# Fitting a minibinder to an archaeal 4VR domain

How do you cover a greasy patch of protein when its neighbours are charged? That was the problem posed by this site on an archaeal 4-vinyl reductase (4VR) domain-containing protein. Methionine, leucine and aromatic side chains lie near several arginines and glutamates, so a binder has to shield the former from water while accommodating the latter.

Here is the target: MARLVKMSQEELDSVRRLYESVMSYACHGLFFREGMALADEIAKILPADDDPLPAGRASLLERGWAEDILFSDRGARVRGSIEVSPGSEMETCHRMRGILSKLLELHHKRRVRLAEVECMSTGARECVFEEEGSR

And here is the starting binder, a helical protein of 74 residues: MESLEELRERHDEALKKVKRDGYDEESLIELKGVLERHYRRLDPEEYPDLRFAIKVNIEDAEEQLADIAARRAQ

Co-folded model of the target and the binder:
Amino acid sequence: MARLVKMSQEELDSVRRLYESVMSYACHGLFFREGMALADEIAKILPADDDPLPAGRASLLERGWAEDILFSDRGARVRGSIEVSPGSEMETCHRMRGILSKLLELHHKRRVRLAEVECMSTGARECVFEEEGSR
Amino acid sequence: MESLEELRERHDEALKKVKRDGYDEESLIELKGVLERHYRRLDPEEYPDLRFAIKVNIEDAEEQLADIAARRAQ
């Protein structure tokens, strides 16, 4: 088993703010790709024939990415995402968006890209992710 | 000609708008255009990190547009 590291919510928030100061909001796409890469690595250690959604959910909760995750066919609802930064002017859960997108992609065996359409950072009760282009 | 500051503001606003509009084809085309204009104005020696991040967002928009086209062909 590979070594794990612990990071606080405040540390992740500081990294986001640092990159935003250098790259503006363009850095959000980098975080999204980071999330997809992380989910690929998580998926490599799951049983090959298992549905990646329940197994991936369990892994993300165990790792502290969120307090709860509820998948739907083309989206997810998340409570307590580690990437929440209360009082932000926009959505902040960019790595989570990439992680969830990759897990759904593996589940559906097709490309899935989510948008975070509601975020606890901007005052919503939970973070809501919906597949891009569904509206 | 727009200043770099104006292009940055339009860039950030276009990213916010495409999320608000639900990543539809029209909004993605508009986003890609704004990103390409910003990218072309940035000196690669002065702004390598911002140029890289913009290029990633352009590639993501192109992939999203391709996904829309593929869904229409099904």
């Amino acid at each position: 088993m590979a070594r794990l590291v612990k990071m606080s919510q405040e540390e992740l928030d500081s990294v986001r703010r640092l990159y935003e100061s250098v790259m503006s909001y363009a850095c959000h796409g980098l975080f999204f790709r980071e999330g997809m890469a992380l989910a690929d690595e998580i998926a490599k250690i799951l049983p090959a024939d298992d549905d990646p959604l329940p197994a991936g959910r369990a892994s993300l909760l165990e790792r502290g990415w969120a307090e709860d995750i509820l998948f739907s066919d083309r989206g997810a609802r998340v409570r307590g995402s580690i990437e929440v930064s209360p009082g932000s002017e926009m959505e902040t859960c960019h790595r989570m968006r990439g992680i969830l997108s990759k897990l759904l992609e593996l589940h559906h065996k097709r490309r899935v890209r989510l948008a975070e359409v509601e975020c606890m950072s901007t005052g919503a009760r939970e973070c809501v992710f919906e597949e891009e282009g569904s509206r | 000609m727009e200043s770099l500051e104006e292009l940055r503001e339009r860039h950030d606003e276009a990213l916010k708008k495409v999320k608000r509009d639900g990543y539809d084809e029209e909004s993605l085309i508009e986003l890609k255009g704004v990103l390409e204009r910003h990218y072309r104005r940035l000196d690669p020696e002065e702004y390598p990190d911002l140029r890289f991040a913009i290029k990633v967002n352009i590639e993501d928009a192109e992939e999203q547009l391709a996904d829309i086209a593929a869904r229409r062909a099904q």

All the structures and outcomes I will describe were inferred from computer predictions, and none was measured. Each variant was built on the running best and compared with it.

## Helix 3 and the arginine-rich edge

We began with Q to L at position 64. The binder's Q64 had rested against the target's R113 and hydrogen-bonded to E132. The mutant complex was predicted to be about as tight as the original, so the start remained the running best. Leucine touched both target residues without the hydrogen bond, suggesting that this bond was dispensable.

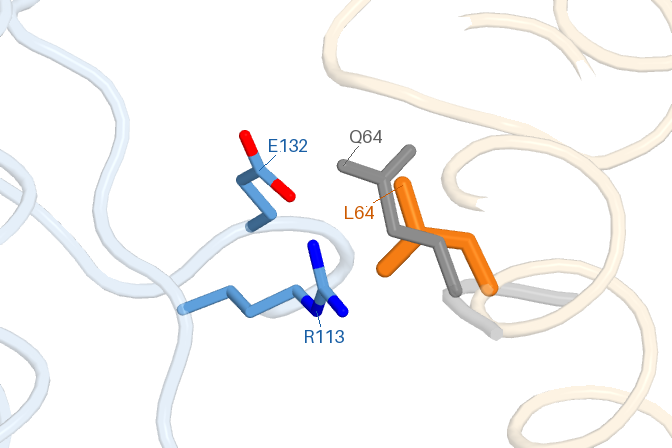
Q to L at position 64 beside target R113 and E132, with the old side chain gray, the new one orange and target residues blue. In every panel, a dashed line is a polar contact in that particular model; the description keeps to bonds found in a majority of the models.

Next came K to R at position 16, L to S at 50 and Q to R at 64. K16 had lain against the target's Y25 and M90, L50 against M23, and Q64 against R113 and E132. The predicted effect on binding was neutral. R16 retained Y25, while S50 only grazed the target. R64 formed a salt bridge with E132 but approached the positive R97 and R113, so attraction and repulsion may have cancelled.

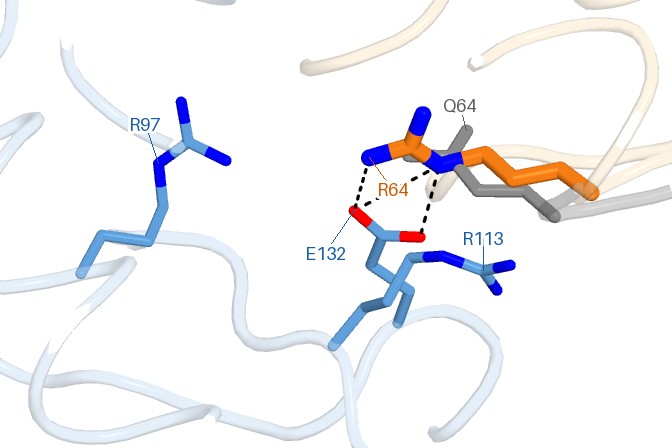
Q to R at position 64, with target R97, R113 and E132.

Then we tried Q to Y at position 64, the same neighbour of R113 and E132. The predicted change in binding: none. Tyrosine kept both neighbours and hydrogen-bonded to the target's R97 and the backbone of L114. Apparently this position accepted very different side chains without rewarding them.

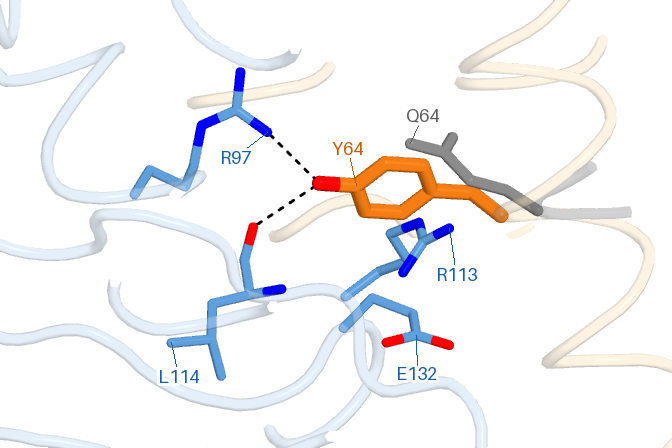
Q to Y at position 64, with target R97, R113, L114 and E132.

## Helix 3 over the hydrophobic patch

F to H at position 52 replaced a ring that had leaned on the target's L30. In our computational screen, binding was essentially unchanged. The smaller, more polar histidine hardly reached L30, so that contact probably contributed little.

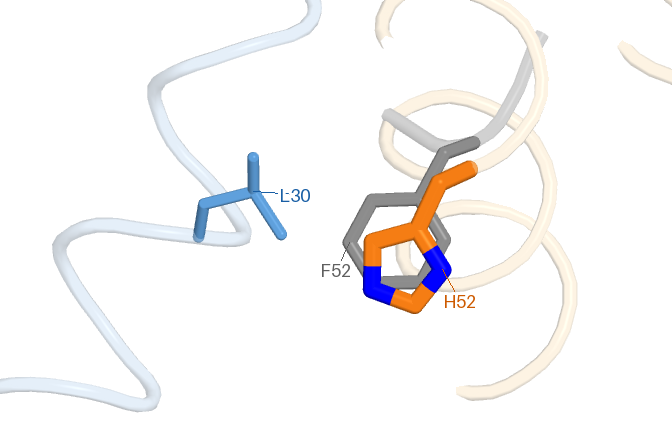
F to H at position 52, with target L30.

The next variant combined A to Y at position 53, I to M at 54 and D to Q at 60. A53 had nestled among the target's M23, A26 and L30, I54 had brushed A26, and D60 had formed salt bridges with R33 and R113. The modelled complex was likely far looser, and no reliable arrangement emerged. Tyrosine may have overfilled the space at 53, although the three mutations could not be separated.

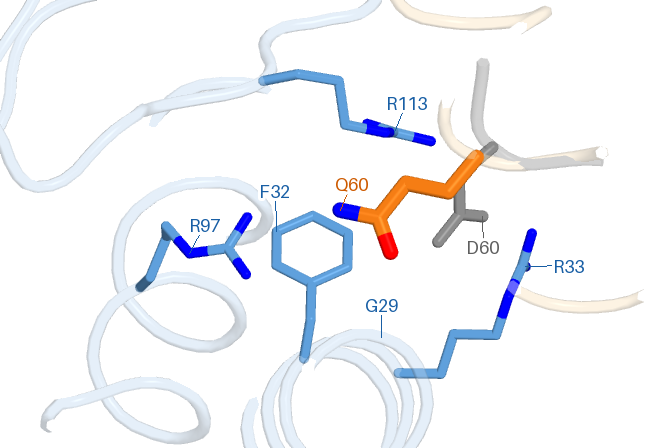
D to Q at position 60, with target G29, F32, R33, R97 and R113.

What about A to V at position 53 alone, amid M23, A26 and L30? Its computed effect was neutral. Valine stayed against M23 and A26, but both it and the binder's F52 lost touch with L30. There seemed to be room for a little more bulk, without benefit.

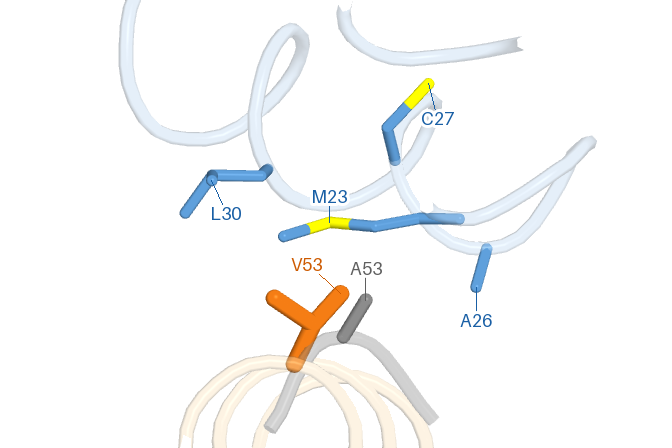
A to V at position 53, with target M23, A26, C27 and L30.

We then combined F to L at position 52, A to L at 53 and V to N at 56. All three original residues had touched the target's L30, with A53 also meeting M23 and A26, and V56 meeting R33. The predicted change was a decrease in binding, and the binder's placement became uncertain. Crowding at 53 or a polar amide beside L30 could have been responsible.

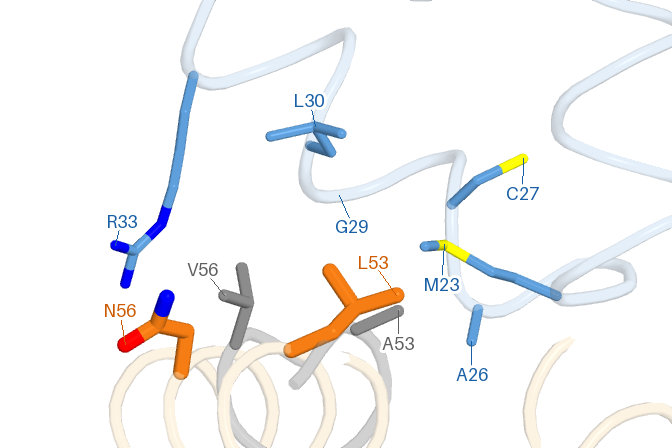
A to L at position 53 and V to N at 56, with target M23, A26, L30 and R33.

## Beside the target's tail

R to Q at position 71 altered a residue that had only skimmed the target's E132 and G133. The screen predicted about the same binding. Glutamine made no lasting contact, and there had probably been little to lose.

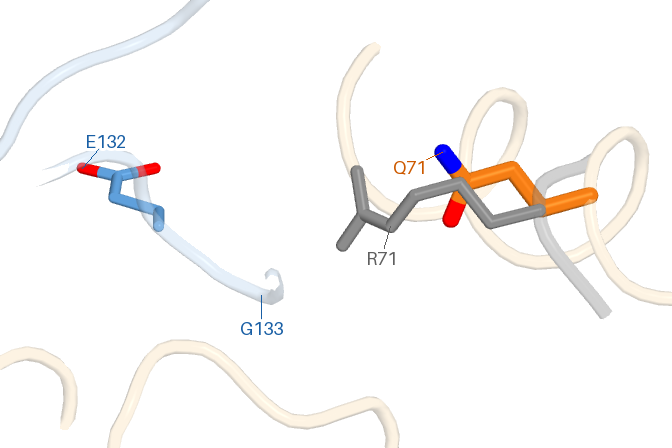
R to Q at position 71, with target E132 and G133.

In the binder's loop after helix 1, we tried G to N at position 22. The glycine had shared a backbone hydrogen bond with the target's G133. This complex was predicted to be tighter, and it became the running best. Yet asparagine only grazed G133, S134 and R135, so the contacts did not explain the gain. Asparagine tolerates many of the backbone turns that glycine does, and perhaps it steadied the loop.

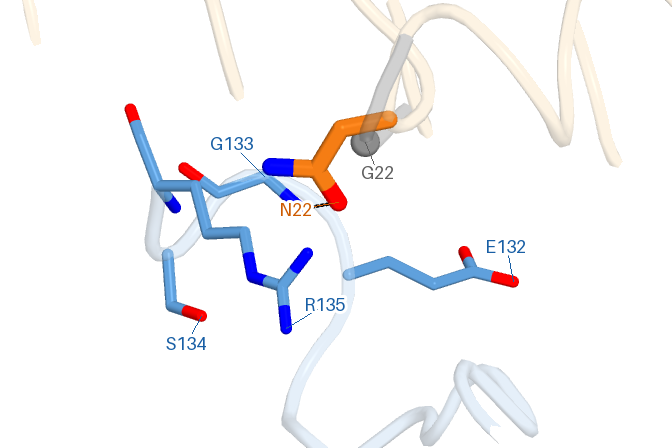
G to N at position 22, with target E132, G133, S134 and R135.

## Along the face of helix 3

On that new background came N to V at position 57, E to P at 59 and D to V at 60. N57 had hydrogen-bonded to the backbone of the target's A26, E59 had paired with R33, and D60 with R33 and R113. The predicted effect was a large reduction in binding, with no dependable docked structure. Polar partners vanished together and proline tends to break helices, so several causes were plausible.

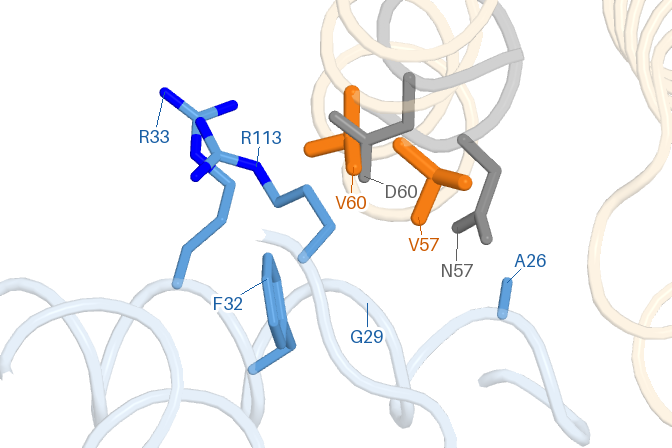
D to V at position 60 and N to V at 57, with target A26, G29, F32, R33 and R113.

L to F at position 50 changed a residue resting on the target's M23. The expected change in binding: none to speak of. Phenylalanine settled on the same methionine, apparently doing the same job.

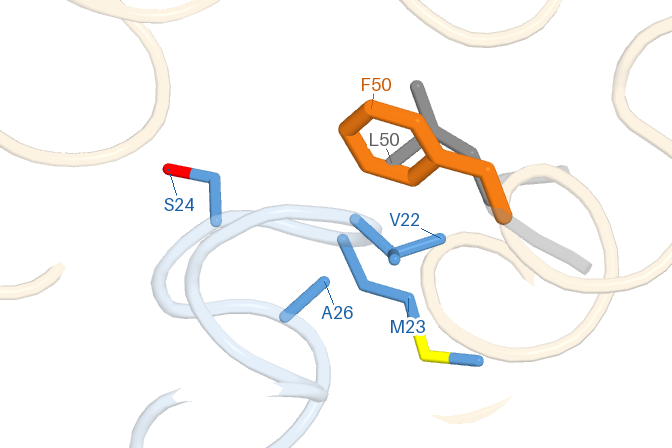
L to F at position 50, with target V22, M23, S24 and A26.

E to Y at position 59 replaced the glutamate paired with the target's R33. Our screen predicted weaker binding. Tyrosine still lay against the arginine but could not form a salt bridge, which suggests that the negative charge mattered.

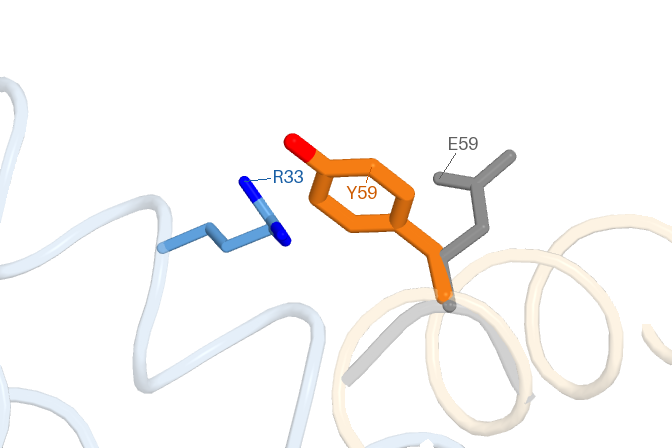
E to Y at position 59, with target R33.

## Helix 1 and the target's S24 to A26

We moved on to R to S at position 8, H to M at 11 and N to K at 57. R8 had touched the target's S24 and hydrogen-bonded to the backbone of E20 and S21. H11 and N57 had both met A26, the asparagine through a hydrogen bond. The resulting complex was predicted to be looser. M11 kept its contact, S8 scarcely reached S24, and K57 found no stable partner. Losing the bond from N57 was one possible cause.

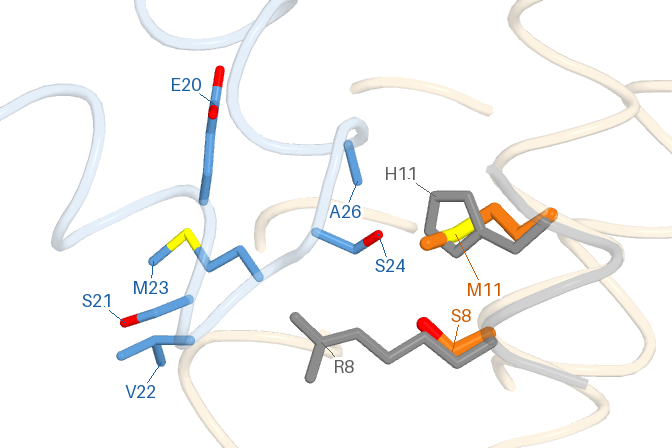
H to M at position 11 and R to S at 8, with target E20, S21, M23, S24 and A26.

Another variant carried H to E at position 11, D to Q at 12 and N to D at 57. H11 and N57 had flanked the target's A26, while D12 had hydrogen-bonded to S24 and the backbone of Y25. The computed effect was a reduction in binding. E11 lost contact, and Q12 and D57 touched Y25 and A26, respectively, without hydrogen bonds. Aspartate lacks asparagine's hydrogen-donating amide, which may have mattered at 57.

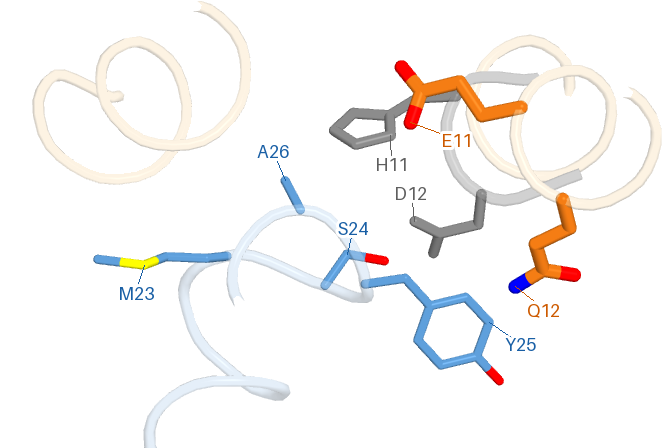
D to Q at position 12 and H to E at 11, with target M23, S24, Y25 and A26.

Then came R to A at position 8, D to Q at 12 and I to A at 68. R8 had reached the target's E20, S21 and S24, D12 had bonded to S24 and Y25, and I68 had made no consistent contact. The predicted change was a large increase in binding, making this the running best. A8 and Q12 both lay against Y25, Q12 also reached M90, and the binder's R71 hydrogen-bonded to the backbone of E132. Helix 1 may have seated itself better, but no single mutation could claim the credit. Notice that Q12 had also appeared in the preceding variant, with different companions.

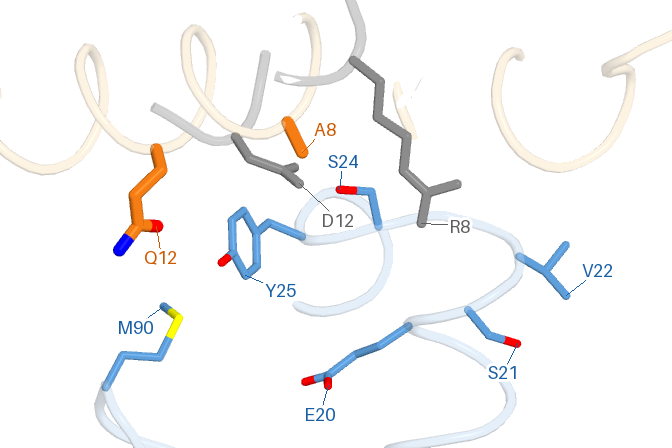
D to Q at position 12 and R to A at 8, with target E20, S21, S24, Y25 and M90.

## Helix 3 and the binder's loop

From there we tried A to D at position 53, Q to L at 64 and R to Y at 71. A53 had sat among the target's M23, A26 and L30, Q64 beside R113 and E132, and R71 against E132 and G133. The screen predicted much weaker binding and yielded no trustworthy structure. Since L64 had been tolerated earlier, I suspect the charge placed in the hydrophobic patch, though Y71 may have contributed.

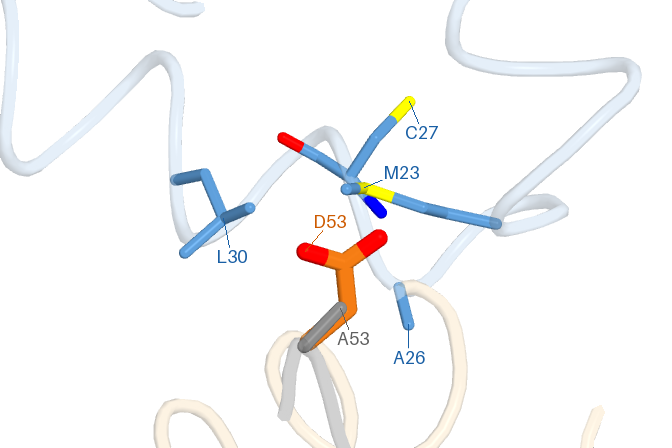
A to D at position 53, with the variant laid onto the earlier design's pose beside target M23, A26, C27 and L30.

L to E at position 50 again changed the residue on the target's M23. The modelled complex was likely looser. Glutamate touched V22 instead. With phenylalanine and serine both tolerated earlier, the probable trouble was a charge beside this nonpolar surface.

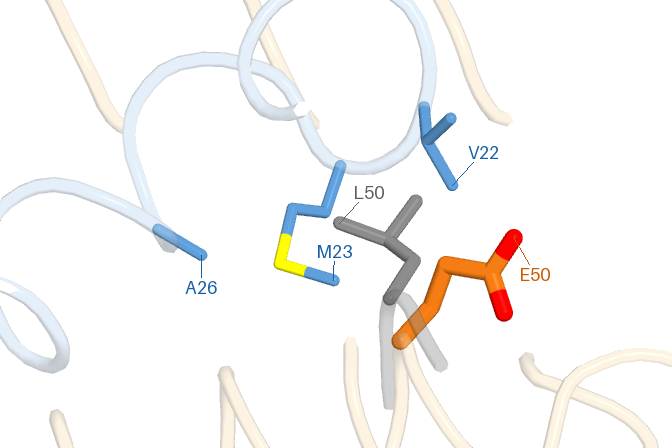
L to E at position 50, with target V22, M23 and A26.

Next was N to Y at position 22. In the running best, N22 now hydrogen-bonded to the backbone of the target's G133 and R135. The predicted effect was a steep reduction in binding. Tyrosine still bonded to both and reached V117, while the binder's H11, K19 and R71 lost contacts. The large ring may have shifted the binder, but its own contacts did not account for the drop.

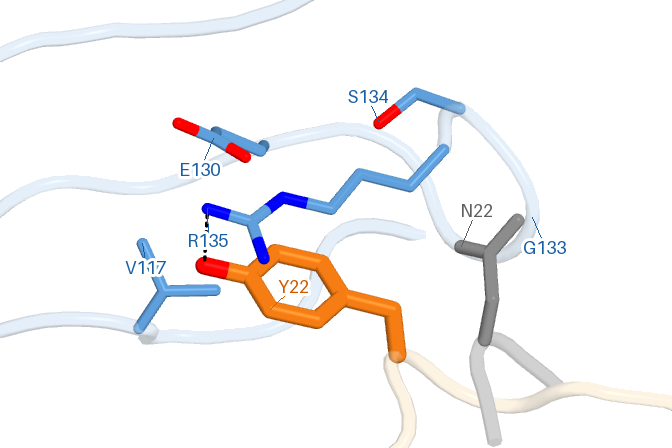
N to Y at position 22, with target V117, G133, S134 and R135.

We also combined H to Y at position 38, D to I at 60 and A to E at 66. D60 had formed salt bridges with the target's R33 and R113, while H38 and A66 had no regular partners. The predicted change was an increase in binding, and the variant became the running best. I60 covered G29, F32 and R33, E66 paired with R111, and the binder's E63 gained a salt bridge to R33. Y38 stayed out of the interface. Together, the mutations plausibly buried more nonpolar surface while keeping the arginines paired.

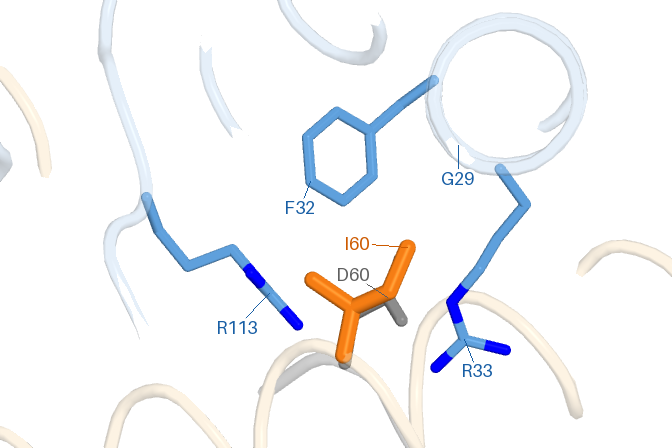
D to I at position 60, with target G29, F32, R33 and R113.

## What this surface asks of a binder

That variant was the best overall, with a confidently modelled interface and far stronger predicted binding than the start: MESLEELAERHQEALKKVKRDNYDEESLIELKGVLERYYRRLDPEEYPDLRFAIKVNIEIAEEQLEDAAARRAQ

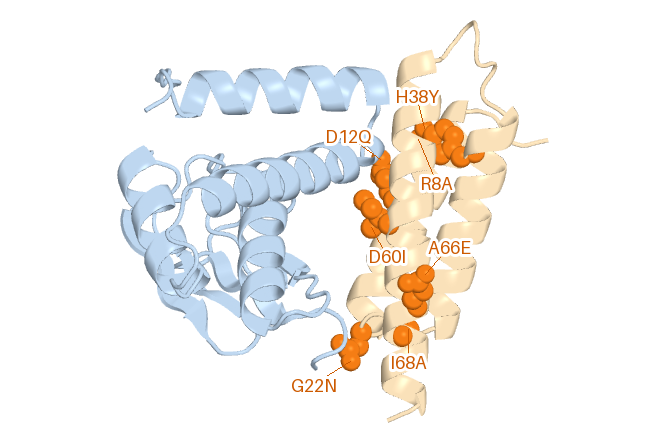
The final complex, with the target pale blue, the binder pale orange and side chains that differ from the start as orange spheres.

So what did the predictions favor? Over the target's M23, A26 and L30, they favored a small nonpolar residue at binder position 53, an uncharged one at 50, and the retained V56 and N57. Toward the arginines, they favored acids: E59 most directly, with E63, E66 and D67 alongside. Isoleucine at 60 fitted against G29 and F32, though it arrived with other mutations.

On helix 1, the favored combination put A8, H11 and Q12 near the target's S24 to A26. In the loop, asparagine at 22 was preferred to glycine and tyrosine. Positions 52 and 64 were permissive.

The predictions argued against glutamate at 50 and tyrosine at 22 or 59. Less directly, because other mutations always came along, they also warned against bulk or charge at 53, proline within helix 3, and giving up the hydrogen bond from N57.